# Mutational analysis of a minibinder against an HPt domain

The target was an HPt domain-containing protein from Desulfovibrionales.

Target sequence: MTDPADTRPPINEAWLTRMRSTKPEFLAKLFEVFLEDEPRRITALGDAVCRADLEMVRYLAHSIKGAAATLGMERLCDASRELEHAAKDGQAEALAVQYTQVLGEMEAVFEVMRG

Starting binder sequence: SIRILIELAIQVLTSILQALKNAKSEDDDDDDDDDEESETIEKIIEILEEIIIFLKYLLNRYA

This is the structural model for those sequences.
């Protein structure tokens, strides 16, 4: 569920501006690696959600949360944290809704990186 | 494990980075842009920052 007061961009703008101005070639390579790796991880997460594999959901959500935190993706980080917590708490019925939020935030990040 | 090695590398490189930044800051009164030693230190700092960012991202592949 999207928080209507959350106006943060998919990638933190101060972080992105600093990276583009100081390390543009490094940033491009970092995004290339992200775009290569994360679609596979989000697909694997979806598969784990479908199986109600709570341990795998927790593991993959934790991984996505860490990557999001490192790269200034506050909305994706928060969505991944919520899914990780639901898996830790055994809330199998909440996983699909929270996965949909994670997927939407990941797709928003991909659009920024491609565009 | 690979995760532990990456964590250790990040810790070590972050400590070196901080030491280099502290050393650069202590010399700012006498430094300018044509100081070859200062330019070399800044390049090393930049490379270390990139390595640390990449290692942090890589760490999450092994979470």
């Amino acid at each position: 569920m999207t928080d209507p007061a959350d106006t943060r961009p998919p990638i933190n703008e101060a972080w992105l501006t600093r990276m583009r101005s100081t390390k543009p070639e490094f940033l491009a390579k970092l995004f290339e690696v992200f775009l290569e790796d994360e679609p596979r991880r989000i697909t694997a997460l979806g598969d784990a959600v479908c199986r109600a594999d709570l341990e795998m959901v927790r593991y993959l959500a934790h991984s996505i949360k860490g990557a999001a935190a490192t790269l200034g993706m506050e909305r994706l980080c928060d969505a991944s944290r919520e899914l990780e917590h639901a898996a830790k708490d055994g809330q199998a019925e909440a996983l699909a809704v929270q996965y949909t939020q994670v997927l939407g935030e990941m797709e928003a990040v991909f659009e920024v990186m491609r565009g | 494990s690979i995760r532990i090695l990456i964590e250790l590398a990040i810790q070590v490189l972050t400590s070196i980075l901080q030491a280099l930044k502290n050393a650069k800051s202590e010399d700012d009164d006498d430094d300018d842009d044509d100081d070859e030693e200062s330019e070399t230190i800044e390049k090393i700092i930049e490379i270390l920052e990139e390595i640390i960012i990449f290692l942090k991202y890589l760490l999450n592949r092994y979470a």

All structures and outcomes here were predicted by a model rather than measured, and real binding may differ.

## The binder's second helix and C-terminal tail

The first mutant, R61K in the binder's second helix, ranked better than the starting design and became the running best. Lysine kept arginine's packing and salt bridge with target D37, while binder A63 lost contact with target S63. Arginine had sat near the positively charged target R41, so reduced repulsion may have helped, although lysine also approached R41 in later models.

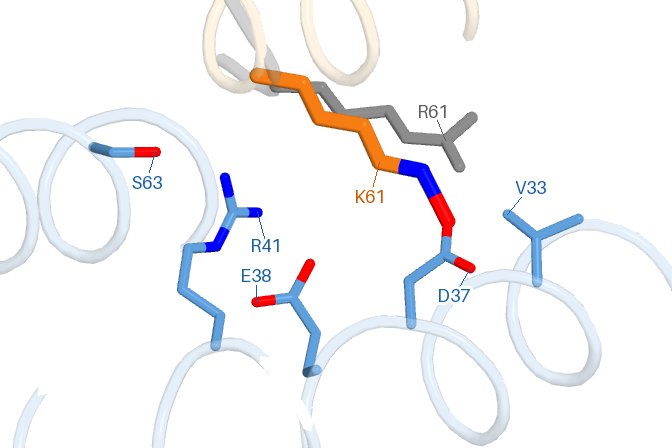
R61K near target D37, E38 and R41, with the old side chain in gray, the new one in orange and target residues in blue. Only one of the repeated predictions is pictured each time, with dashes for its possible hydrogen bonds; only those that persist from model to model count as bonds in the text.

Combining E50M in the second helix with A63P at the C-terminus was predicted to be damaging. Binder E50 had rested against target K23 and F26, while binder A63 had only grazed target Y59 and H62. The mutant could not be placed reliably, leaving the cause unresolved.

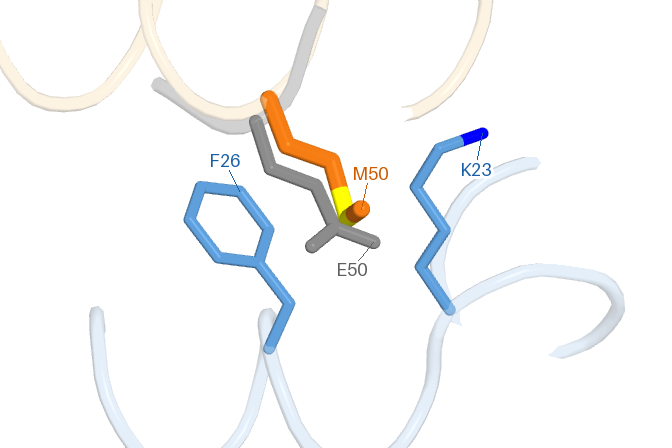
E50M beside target K23 and F26.

With E50Y and K61Q, the design was expected to be a far weaker binder, and its position on the target was uncertain. Glutamine lacked the charge for the salt bridge to target D37, and tyrosine needed more room than glutamate beside target K23 and F26. Either could have contributed.

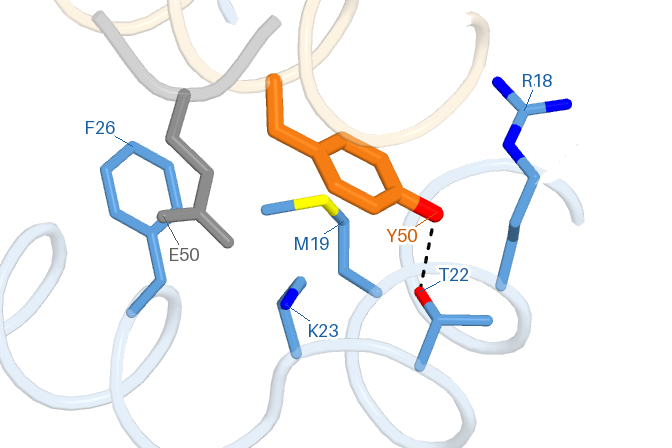
E50Y with target M19, T22, K23 and F26.

The triple mutant E50K, Y57H and A63G ranked far worse, yielding no dependable complex. Binder Y57 had lain against target F34, A67 and L71 and hydrogen-bonded to target E38, a span the smaller histidine may not have covered. Lysine at binder position 50 might also have repelled target K23, but the mutations were not separated.

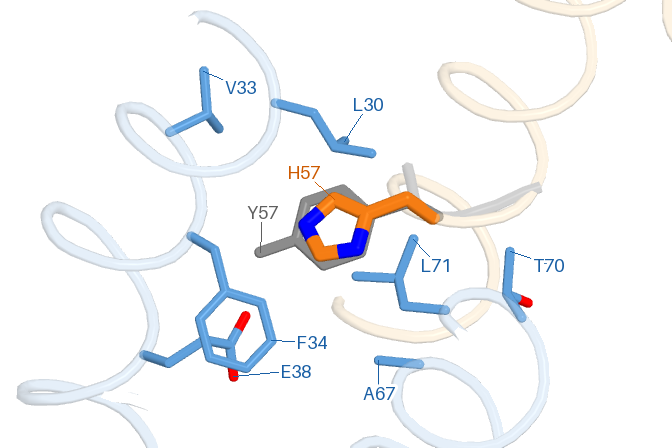
Y57H, laid onto the earlier design's pose, among target F34, E38, A67 and L71.

On its own, I53A was predicted to be severely damaging. This isoleucine in the second helix had packed against target M19 and F26, and with alanine no reliable binding arrangement emerged. A methyl group was probably too small to cover that hydrophobic patch.

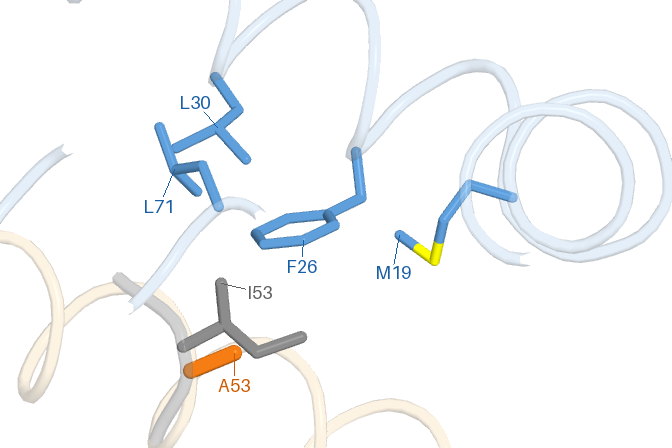
I53A facing target M19, F26, L30 and L71.

## Polar contacts at both ends of the interface

D31G in the binder's connecting loop, together with N60T in its second helix, was predicted to be advantageous, and both were carried forward. Position 31 had no lasting target contact in either form. Threonine kept asparagine's packing against target G66 and A67 but exchanged hydrogen bonds with target S63 and G66 for backbone and side-chain bonds to target R41. Binder Y57 also gained packing against target E38. These changes made N60T the likelier contributor, although it was not tested alone.

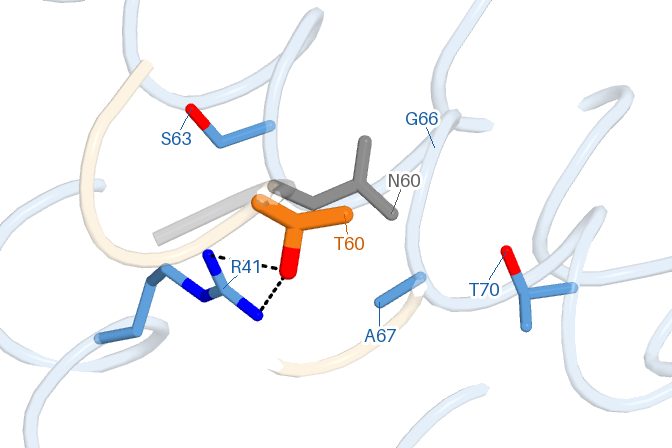
N60T near target R41, S63, G66 and A67.

The E46N mutant was expected to be a stronger binder and became the running best. At the opposite end of the interface, binder E46 had hydrogen-bonded to target K23 through its backbone, whereas asparagine used its side chain. The shorter, neutral amide may have been better placed to meet that lysine.

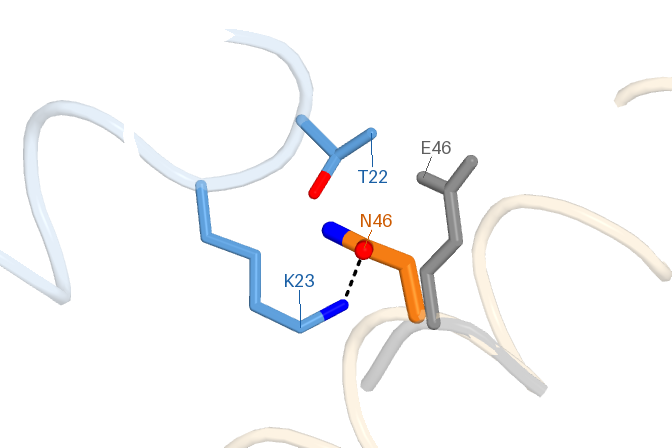
E46N beside target T22 and K23.

Together, N46Y, E49D and T60L ranked far worse, and the model could not settle on a complex. The mutations altered both polar partners of target K23 and removed the threonine hydroxyl that had bonded to target R41. Disturbing both ends of the interface at once may explain the decline.

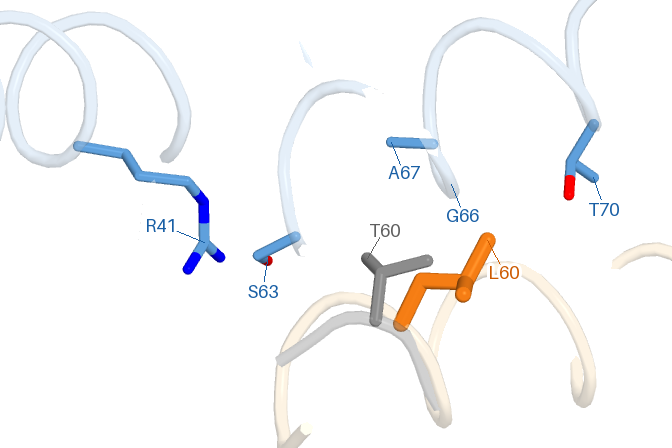
T60L with target R41, S63, G66 and A67.

## The binder surface away from the target

K24H in the first helix and E39K in the second were predicted to be tolerated, but were not retained. Neither position engaged the target steadily before or after mutation. Binder N46 gained packing against target K23 without an evident benefit.

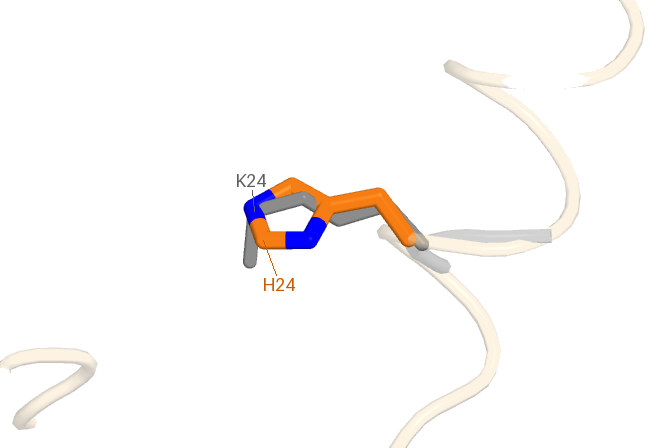
K24H, with no target residue close enough to draw.

D27M, in the first helix, ranked about level with the running best and was set aside. Neither aspartate nor methionine made a persistent target contact, consistent with the charge there mattering little.

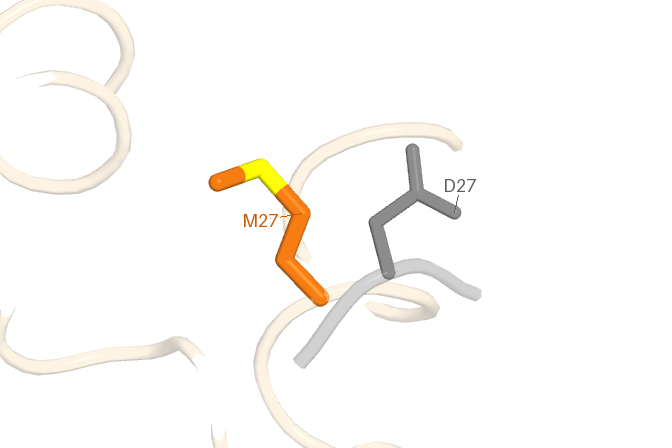
D27M, with the old binder laid onto the new pose and no target residue in range.

## The second helix's contact face and other binder positions

A mutant carrying E49D, F54A and K61L was expected to bind about as well as the running best, which stayed in place. Binder D49 kept the salt bridge to target K23, packed against it and added a bridge to target R18, while binder A54 still touched target F26. Leucine gave up lysine's bridges to target D37 and E38, and binder Y57 lost contact with target L30. Gains and losses may have cancelled.

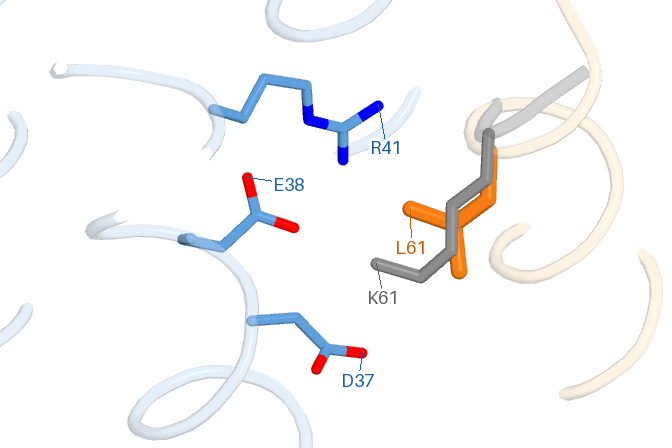
K61L near target D37, E38 and R41.

Pairing F54L with T60A gave an expected weaker binder. Leucine preserved the contact with target F26. Alanine still lay against target G66 and A67 and kept a backbone bond to target S63, but lost threonine's hydrogen bonds to target R41. Binder Y57 also stopped packing against target L30 and E38. The missing R41 bonds offered a plausible explanation, though F54L could not be excluded.

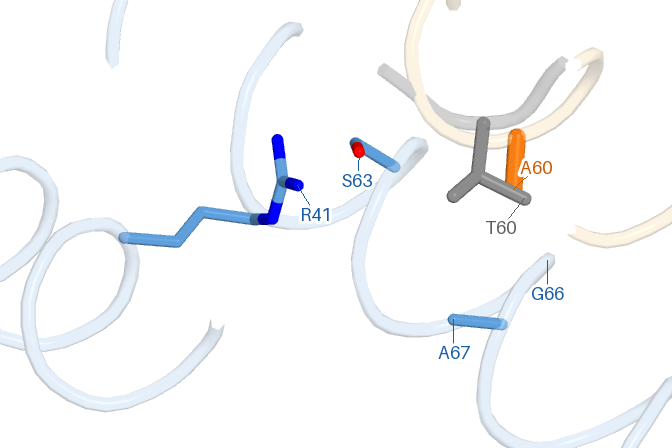
T60A with target R41, S63, G66 and A67.

Tested alone, E50M was predicted to be tolerated and did not replace the running best. Methionine leaned on target K23 and F26 as glutamate had, suggesting that this contact did not require a negative charge. Binder Y57 again lost its contact with target L30.

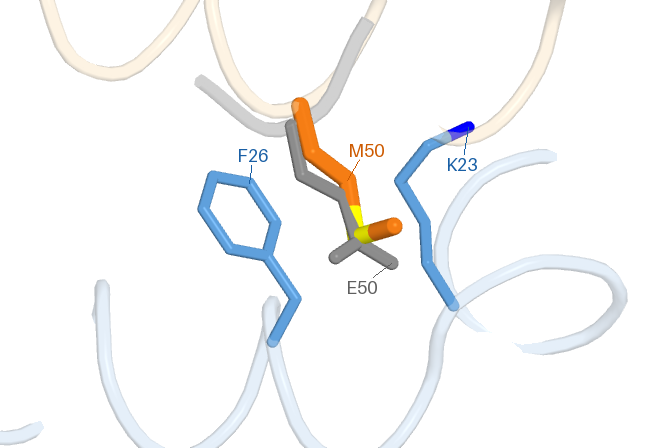
E50M next to target K23 and F26.

K24H by itself left the ranking essentially unchanged and was not kept. As before, neither side chain at this first-helix position formed a stable contact with the target.

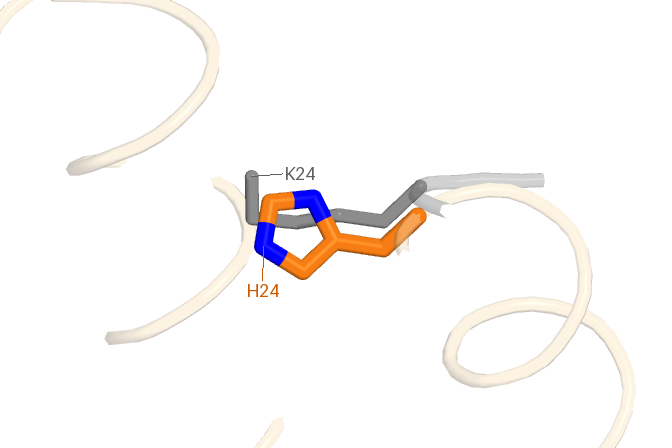
K24H in close-up, with no target residue near enough to appear.

The combination of E50M, Y62V and A63P ranked better, and all three entered the running best. Methionine retained the packing against target K23 and F26, while both tail residues only brushed target Y59, much as their predecessors had. These contacts did not explain the gain. Since E50M alone had been neutral, the tail mutations probably contributed, although E50M with A63P had ranked worse in an earlier background.

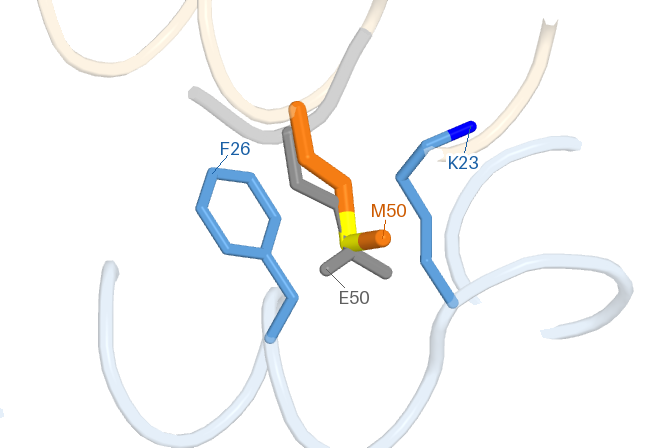
E50M alongside target K23 and F26.

## The centre of the interface

Y57F, which removed only a hydroxyl group, was predicted to be highly damaging. Phenylalanine nestled among target L30, V33, F34, A67 and L71 but could not form tyrosine's hydrogen bond to target E38. Binder T60 also lost a hydrogen bond to target R41. Hydrophobic packing apparently could not replace these directional bonds, which may have held the helix in position.

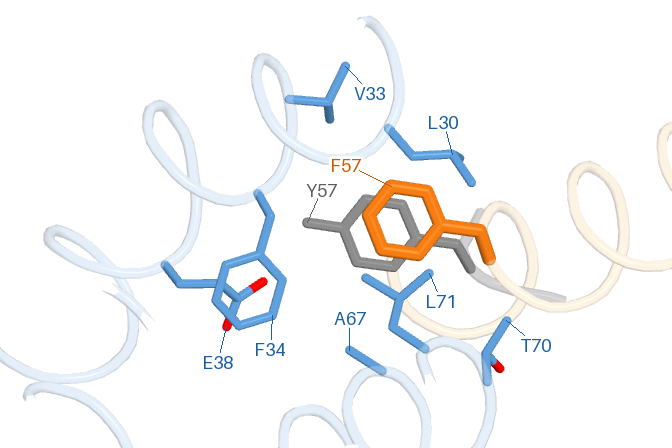
Y57F among target L30, V33, F34, E38, A67 and L71.

Introducing N46Y, I53L and K56S produced a mutant that ranked far worse. Tyrosine kept asparagine's hydrogen bond to the backbone of target T22, but packed against target K23 instead of bonding to it. Leucine still contacted target M19 and F26, whereas serine scarcely reached target T70, against which lysine had rested. The lost bond, the reduced packing or leucine's different shape could each have mattered.

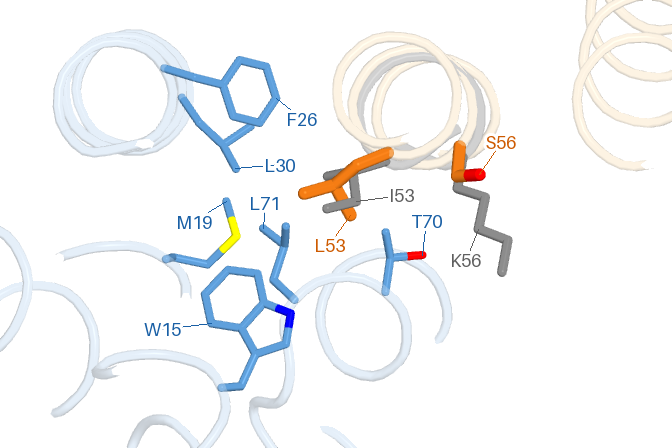
I53L and K56S with target M19, F26, L30, T70 and L71.

## The complete interface

The best design overall carried D31G, E46N, E50M, N60T, R61K, Y62V and A63P. It ranked far better than the starting binder, and its interface was predicted with confidence.

Final binder sequence: SIRILIELAIQVLTSILQALKNAKSEDDDDGDDDDEESETIEKIINILEMIIIFLKYLLTKVP

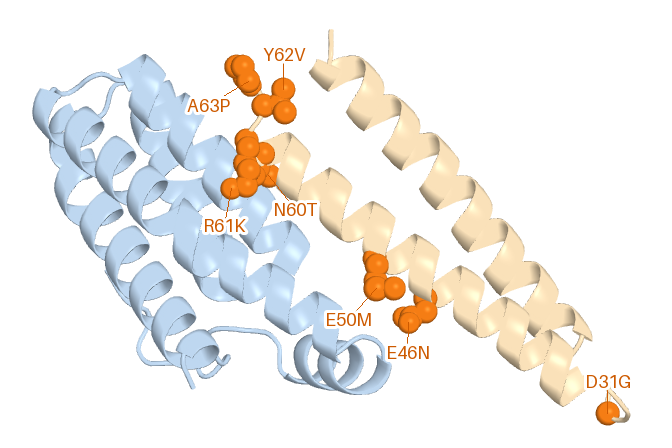
The final complex, with the target in pale blue, the binder in pale orange and side chains that differ from the start as orange spheres.

The predictions favored a binder helix with a hydrophobic centre and well-placed polar groups. Single mutations gave the clearest support for two anchors: a bulky aliphatic side chain at binder position 53, with isoleucine covering target M19 and F26, and tyrosine at binder position 57, packing against target F34 and A67 while bonding to target E38. Around these, the favored binder residues were asparagine at 46 for target K23, lysine over arginine at 61 for target D37 and E38, and, on evidence from combined mutations, threonine at 60 for target R41.

The best design also kept binder E49 paired with target K23 and binder K56 against target T70, though neither was tested alone. Binder position 50 accepted glutamate or methionine, and binder F54 and K61 were replaceable in one combination. The predictions argued most directly against shrinking binder I53 to alanine or removing the hydroxyl of binder Y57. Tyrosine at binder position 46 or 50 appeared only in poorly ranked combinations, and mutations confined to the surface away from the target offered no predicted gain.